# Designing an antibody Fv against a phosphate transport regulator

The site on this Alicyclobacillaceae phosphate transport regulator is a helical surface crowded with aspartates and glutamates, with nonpolar side chains scattered among them. Covering it means displacing water from carboxylates, a cost that new interactions have to repay.

Target sequence: MFKKKNRFFDMLVRITENLLNAALVFQDGLKNYRNGDQLFLSIKPYETAGDEYTHQMIRELNATYMTPIDREDILALATKLDQILDGLEAAANRFDMFDIRTIDTFMLDFAANIVHCSGQLEQAMKALQKRNMLEIRQYTVRINQLENEGDKLMRDSIKSLFARTTDPVEIIKLKEVYEMLEEVSDSCEEAAQVLESIVMTNA

Starting Fv: VH: QVQLQQSGSEMARPGASVKLPCKASGDNFIRRKFHWVKQRHGHGPEWIGNIRPKRGRTNYAEKFKNKVTLTVDRSSRTVYMHLSRLTSEDSAVYYCTRDHLKTDTTYWGQGTSLTVSS VL: DILMTQTPLSLPVSLGDQASISCRSSQNLLSSSGKNSLEWYLQRPGQSPKLLIYKDDFLASGVPDRFSGSGSGTDFTLKISRVEAEDLGIYYCFQRGRRPSTFGGGTKLEIK

A model of the two together, with the target as the first chain:
């Protein structure tokens, strides 16, 4: 009842919820795939909302003298979360640009990995909102494990790609798609590293 | 905390190639982008390109695509800039920079002064 | 490539003066979120550039509050409320939001 609500933590949770929703829409879009244009258009509203939430965060930081954690850390979290979503939108755009016609198991595995990373980030932000620093660490450890799985997916996807086709145009398209999807997982780990730094400073 | 160690001076002849090292200390060498910046005497800085050591992925400004190659040695935590077909226009200070995790700004090395003369 | 144009090229001042340096981009740097990836650097003779301002108006660690950044879209300003001797040198704006990242041509802050 007397727990202080803090609007910066509330905003971070909202940004992260938007990211998780975008990841779920992306995964569903691959499972029920029509074409790259439809996939890209399904993600665009989340990118737009994420940009607006980031703008609101910056305005609030500029208007507020006292913050619950360092201003640099609040801005860093918001920026890293925005970078994850931007990466997901850019990956979705490649499905349209390259006219990707079929969805393979690697693409689905990358999407699942991204959903899991985003889910752990949402839980970590809710833990931050509760100021439970010990709880945050369990989620950042899991995100690191998920990023290692993403690295393995990347290596396996490239090995498979070169084993199954000699068409250089197909190789260029799919290699870029896999690389961009793995970069989204990398970006999740970057957000986790910022959270780990916050835990060390505020525990 | 992060330090970028560059060679102080390098000399080369026109037409040669040179390999400029940037050795990094600190965390996350693998996952942080490194950038290179050229500054000729009396001129403003120019961004050359970047590399992410994890997979060696690079991006270059168009002006430098056919002049510069960035590589990484993960075991020695060193990023290299390779300059080819050197001319007097390549005489400059070359800065190595690394992205800061939280601010997306960069840590700067002290620079390497390259002199290309016959 | 985005052209970053700084004015003036040289700004002679007396110590204690206010100083104002402008940077204009050839394209709008403002995202729909209101975020610009615009930085200001000071380069003293024989030194590497030193970050002063990042993400529009955030002061870098250890930078005195007499420095401030403002602006959006295509027009950006660095202000120094009271110039000190350590502030002399060449100031560069830098954008990293659009590939390739680009610097301005510089503004030399020097004694009258």

Binder residues are marked HC (heavy chain) or LC (light chain), and unmarked residues belong to the target. Numbering is sequential along each chain. All structures and binding outcomes are computed, not measured. Each variant is compared with the parent sequence, the best design up to that point.

## 1. HC R55Y and LC G34S

Computed binding goes up, and this variant becomes the parent sequence. In CDR-H2, HC R55 forms a salt bridge with E182, whereas the tyrosine packs against M154 and E182 and hydrogen-bonds to D151. LC S34, in CDR-L1, has no steady contact, and its neighbors lose their hold on D51. The ring's packing may explain the gain, but neither mutation is tested alone.

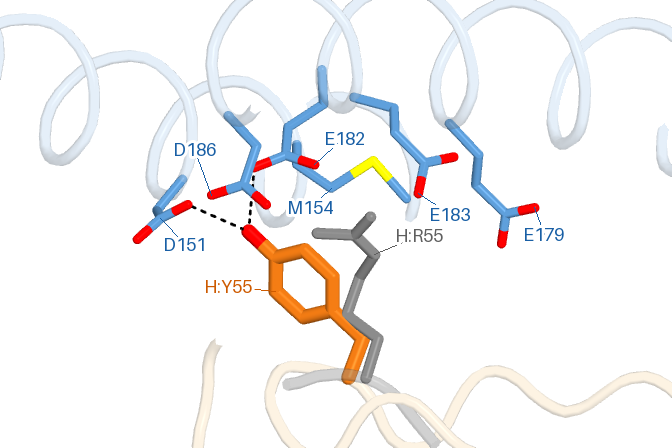
HC R55Y, with the old side chain gray, the new one orange, and target residues including D151, M154 and E182 blue. Here and below, any dashes link polar atoms that lie close in one sampled model; the text counts only contacts that most of the models share.

## 2. LC S31P, K35R and D57S

This variant is predicted to bind more tightly, and all three mutations carry forward. LC P31 rests against H55, where serine has no steady contact. LC R35 keeps the lysine's salt bridge to D51 and extends to E47 and D86, as suits a broad guanidinium group. In CDR-L2, LC S57 sheds a negative charge and hydrogen-bonds to N62. Any of these could contribute.

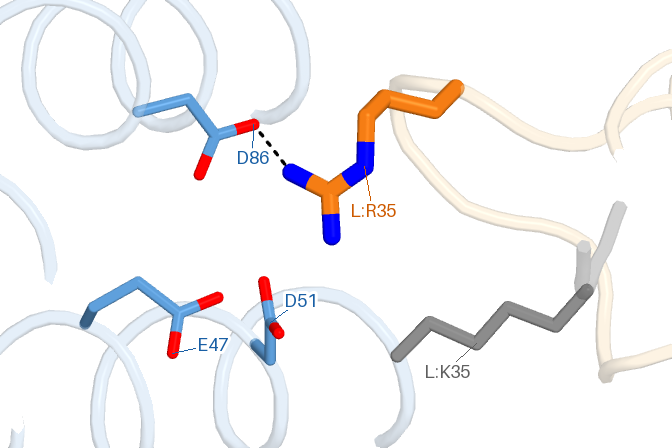
LC K35R with E47, D51 and D86, the old binder overlaid on the new pose.

## 3. HC K54D, LC P31R and LC R35W

The result is a predicted loss, so the parent sequence stays. HC K54 pairs with D151, E182 and D186; aspartate instead brings negative charge close to E182 and D186. LC W35 trades the arginine's salt bridges for packing on I58 and T79, and LC R31 loses the H55 contact. Poorer charge matching is a plausible cause, though the effects cannot be separated.

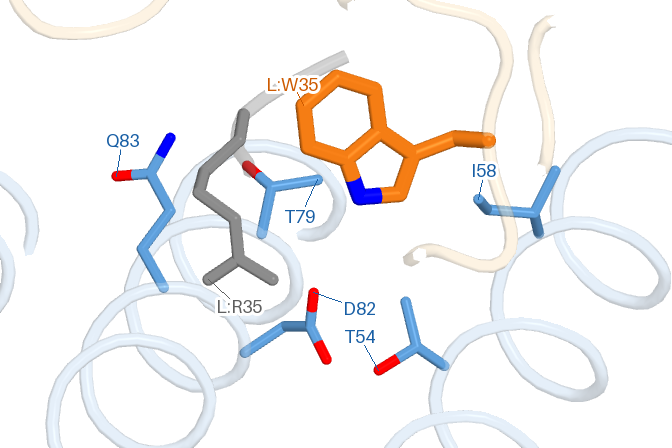
LC R35W with I58, T79 and D82, the old binder overlaid on the new pose.

## 4. HC Y55T

Computed binding goes down. The tyrosine lies against M154, E179 and E183 and hydrogen-bonds to E182 in the parent sequence, while threonine only grazes M154 and E183. It keeps a hydroxyl but seems too short to cover this patch, and it is not retained.

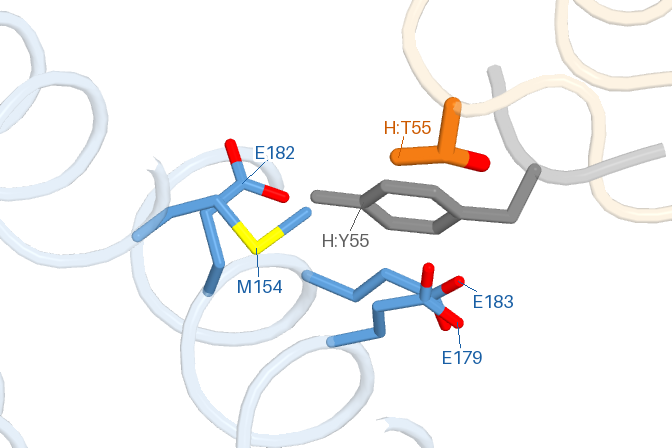
HC Y55T beside M154, E179, E182 and E183.

## 5. HC R31K

Predicted binding is about the same, and the arginine stays. From CDR-H1, HC R31 forms salt bridges with E147, D151 and D186. Lysine keeps E147 and picks up E189, suggesting that either cation can find partners in this acidic cluster.

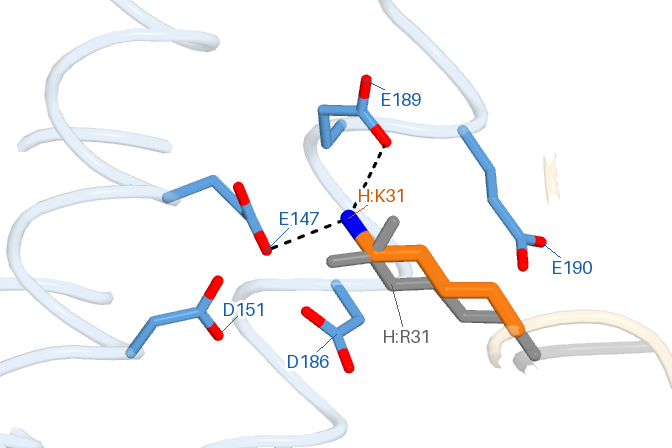
HC R31K among E147, D151, D186 and E189.

## 6. HC Y55F

Phenylalanine makes a better predicted binder and enters the parent sequence. Removing the hydroxyl gives up the hydrogen bond to E182, and the ring shifts from E179 and E183 toward D151 and R155, staying against M154 and E182. Taken with the threonine result, this suggests that the patch rewards a broad nonpolar face more than a polar tip.

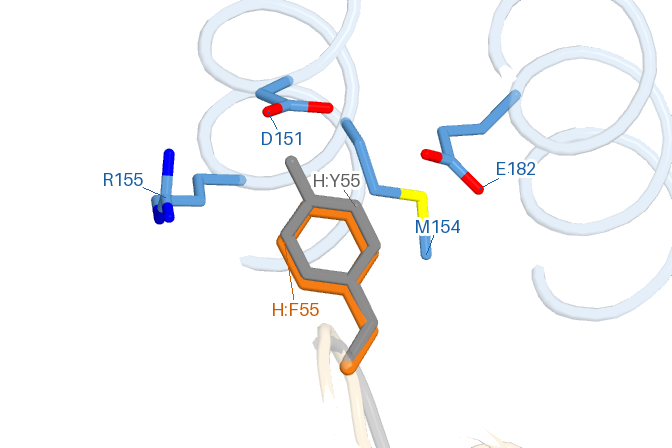
HC Y55F with D151, M154, R155 and E182, the old binder overlaid on the new pose.

## 7. HC K102V

The variant is predicted to bind more weakly and is set aside. In CDR-H3, HC K102 runs along E72 and A76, forms a salt bridge with D73 and hydrogen-bonds to S197. Valine retains only the A76 contact, so the position probably needs lysine's reach and charged end.

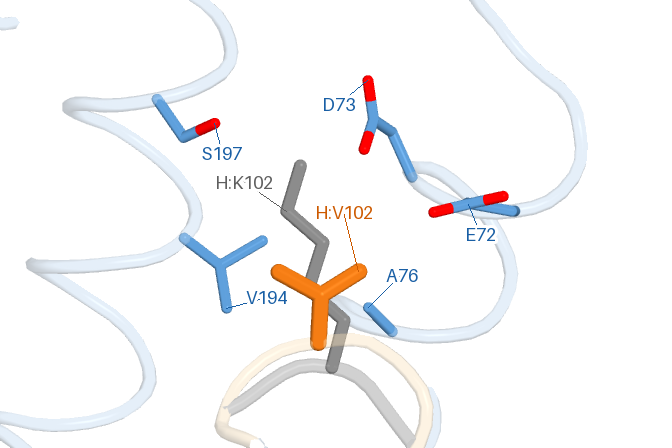
HC K102V near E72, D73, A76 and S197.

## 8. HC R32G

Computed binding hardly moves, and the parent sequence is unchanged. HC R32 hydrogen-bonds to Q193, while glycine makes no steady contact. That bond apparently adds little, so not every arginine facing this acidic surface is needed.

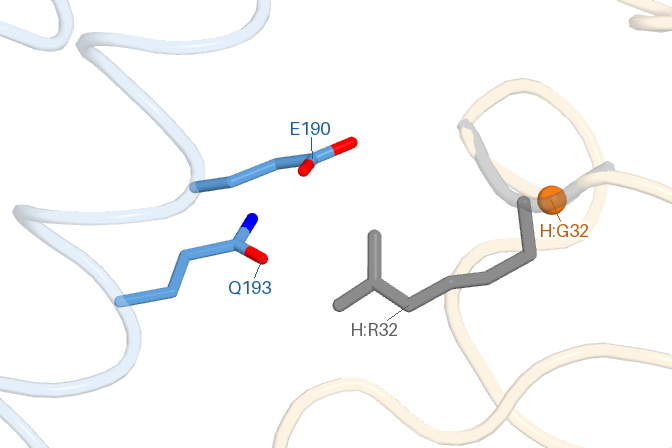
HC R32G near E190 and Q193.

## 9. HC R31K, HC F55T and LC D56F

This combination is a poorer predicted binder and is dropped. HC K31 pairs with E189 in place of E147 and D186. HC T55 gives up the ring's packing and only brushes E182, and neither residue at LC 56 has a steady contact. Earlier single mutations point to the lost ring as the likeliest cause.

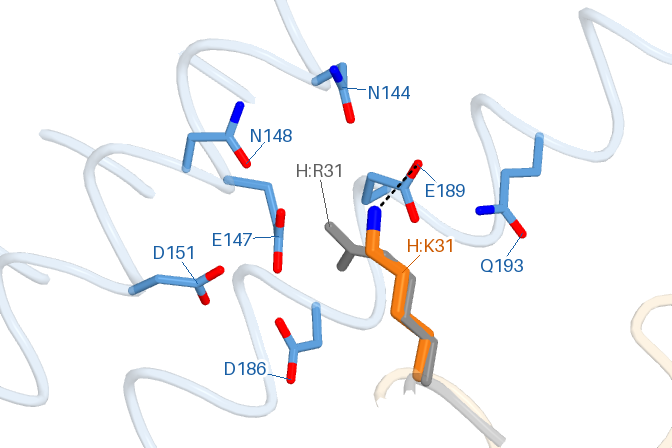
HC R31K among E147, D186 and E189.

## 10. HC L101W and LC S34N

By the model, this variant is less likely to bind, and neither mutation is kept. HC L101, in CDR-H3, packs against E190, Q193 and V194, with a backbone hydrogen bond to K80. Tryptophan preserves all but the E190 contact, so its bulk adds no partners. LC N34 loses the hydrogen bond that serine now makes to D82. Either change could be responsible.

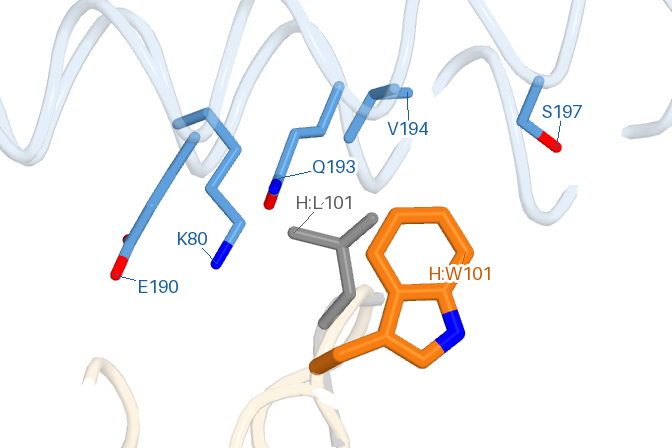
HC L101W beside K80, E190, Q193 and V194.

## 11. HC R31Y, LC S34V and LC Y54R

The predicted loss is large, and the parent sequence stands. The mutations remove the charge that HC R31 offers E147 and D186, the LC S34 hydroxyl that meets D82, and the framework ring of LC Y54 that lies on L75. The variant cannot be placed reliably on the target, so its contacts cannot explain the result.

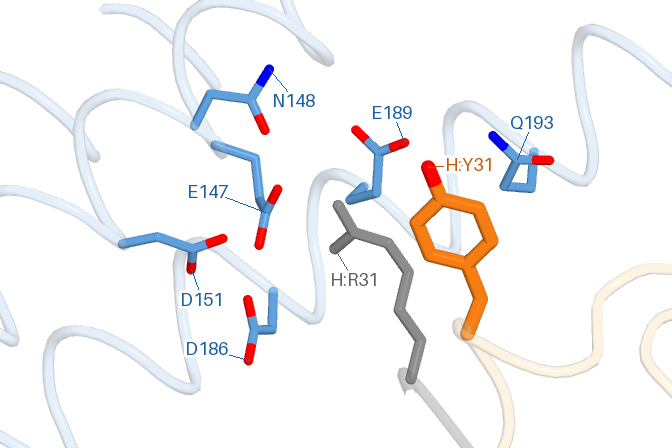
HC R31Y with E147, D151 and D186.

## 12. HC L101V and LC S34E

Computed binding falls, and both mutations are discarded. The shorter HC V101 keeps its contacts with K80, E190 and V194 but no longer reaches Q193. LC E34 loses the hydrogen bond to D82 and finds no steady partner, perhaps because nearby carboxylates repel it. Their separate costs are unknown.

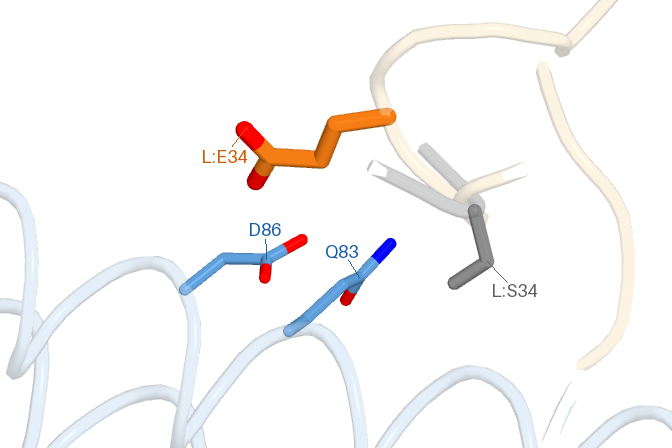
LC S34E near Q83 and D86, the old binder overlaid on the new pose.

## 13. HC R52H, HC L101T and LC S57K

This variant is far less likely to bind, by the model, and is not carried forward. In the parent sequence, HC R52 pairs with E183 and E190, HC L101 covers V194, and LC S57 just grazes N62. The shorter, mostly neutral histidine and the smaller, polar threonine could each undermine those contacts, but no dependable pose emerges to show it.

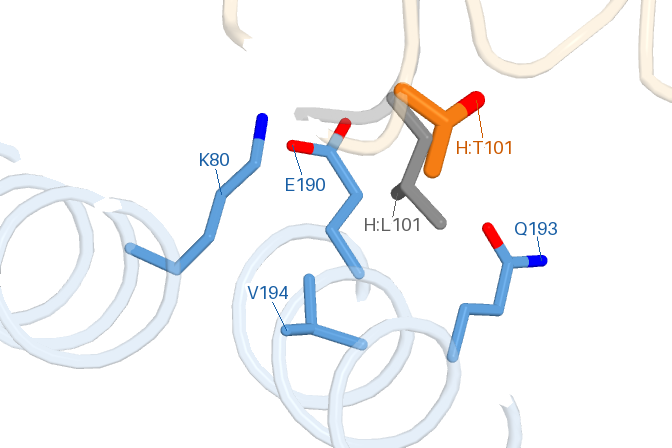
HC L101T with K80, E190, Q193 and V194.

## 14. LC S57N

Predicted binding is essentially unchanged, so serine remains. Both side chains make only glancing contact with N62, consistent with a peripheral position that accepts either small polar residue.

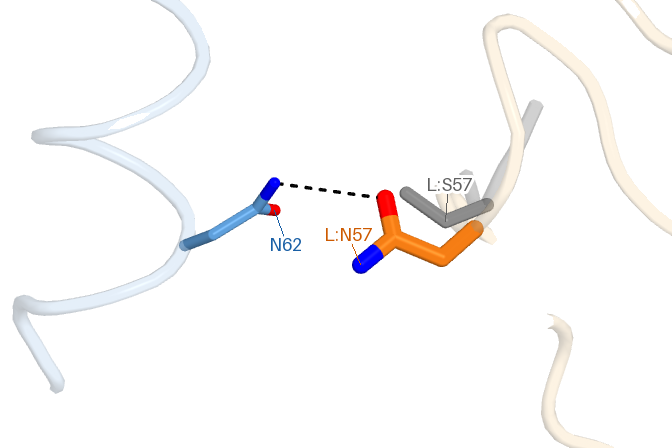
LC S57N next to N62.

## 15. HC R31K

With HC F55 now present, this mutation again leaves computed binding about level and is not adopted. Lysine keeps the E147 salt bridge and exchanges D186 for E189, which supports the idea that the two cations are interchangeable here.

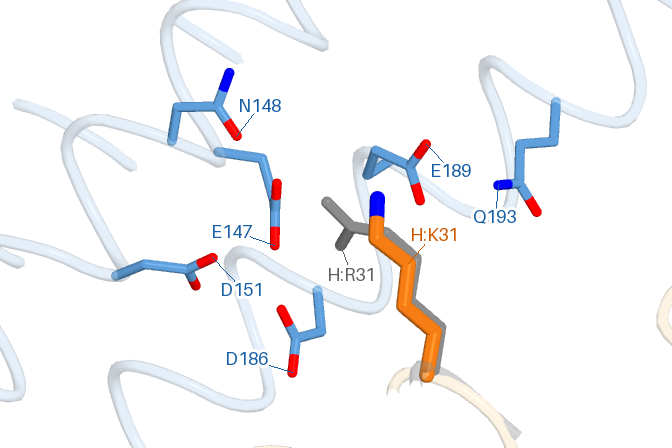
HC R31K among E147, D186 and E189.

## 16. LC S33Y and S34T

There is no clear predicted gain or loss, and the parent sequence is retained. LC Y33 packs against H55 and I58, where serine only skims D82. LC T34 keeps the hydrogen bond to D82, adds one to D86 and packs against T79, while LC F58 loses L61. The contacts do not explain why this richer interface brings no benefit.

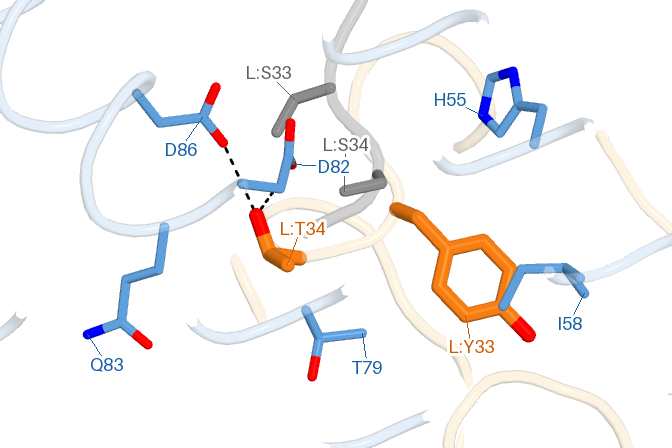
LC S33Y and S34T with H55, I58, T79, D82 and D86, the old binder overlaid on the new pose.

## What the predictions favor

The best design is variant 6, carrying HC R55F and LC S31P, G34S, K35R and D57S. It is a far better predicted binder than the starting Fv, with a confidently modelled interface.

Final Fv: VH: QVQLQQSGSEMARPGASVKLPCKASGDNFIRRKFHWVKQRHGHGPEWIGNIRPKFGRTNYAEKFKNKVTLTVDRSSRTVYMHLSRLTSEDSAVYYCTRDHLKTDTTYWGQGTSLTVSS VL: DILMTQTPLSLPVSLGDQASISCRSSQNLLPSSSRNSLEWYLQRPGQSPKLLIYKDSFLASGVPDRFSGSGSGTDFTLKISRVEAEDLGIYYCFQRGRRPSTFGGGTKLEIK

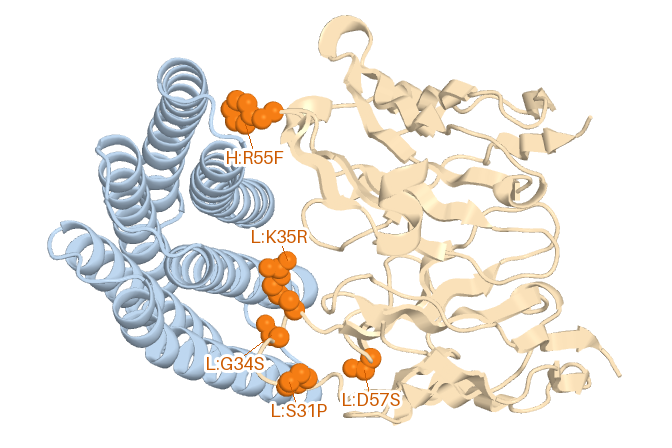
The final complex, with the target pale blue, the binder pale orange, and side chains that differ from the start as orange spheres.

The predictions favor long cations facing the carboxylates, with nonpolar side chains on the patches between them. Single mutations give the firmest guidance: an aromatic ring at HC 55 against M154, preferably phenylalanine; lysine at HC 102, reaching D73; and arginine or lysine at HC 31, facing E147.

Combined mutations suggest keeping HC R52 and HC K54 against the acidic stretch from E182 to E190, leucine at HC 101 on V194, a small hydroxyl side chain at LC 34 for D82, arginine at LC 35 near D86, and LC Y54 on L75. HC 32 and LC 57 tolerate some change.

Avoid shortening HC 55 or HC 102, and be wary of placing acids beside the target's carboxylates. Extra contacts alone do not ensure a predicted gain, and a salt bridge can be worth trading where a ring can pack instead.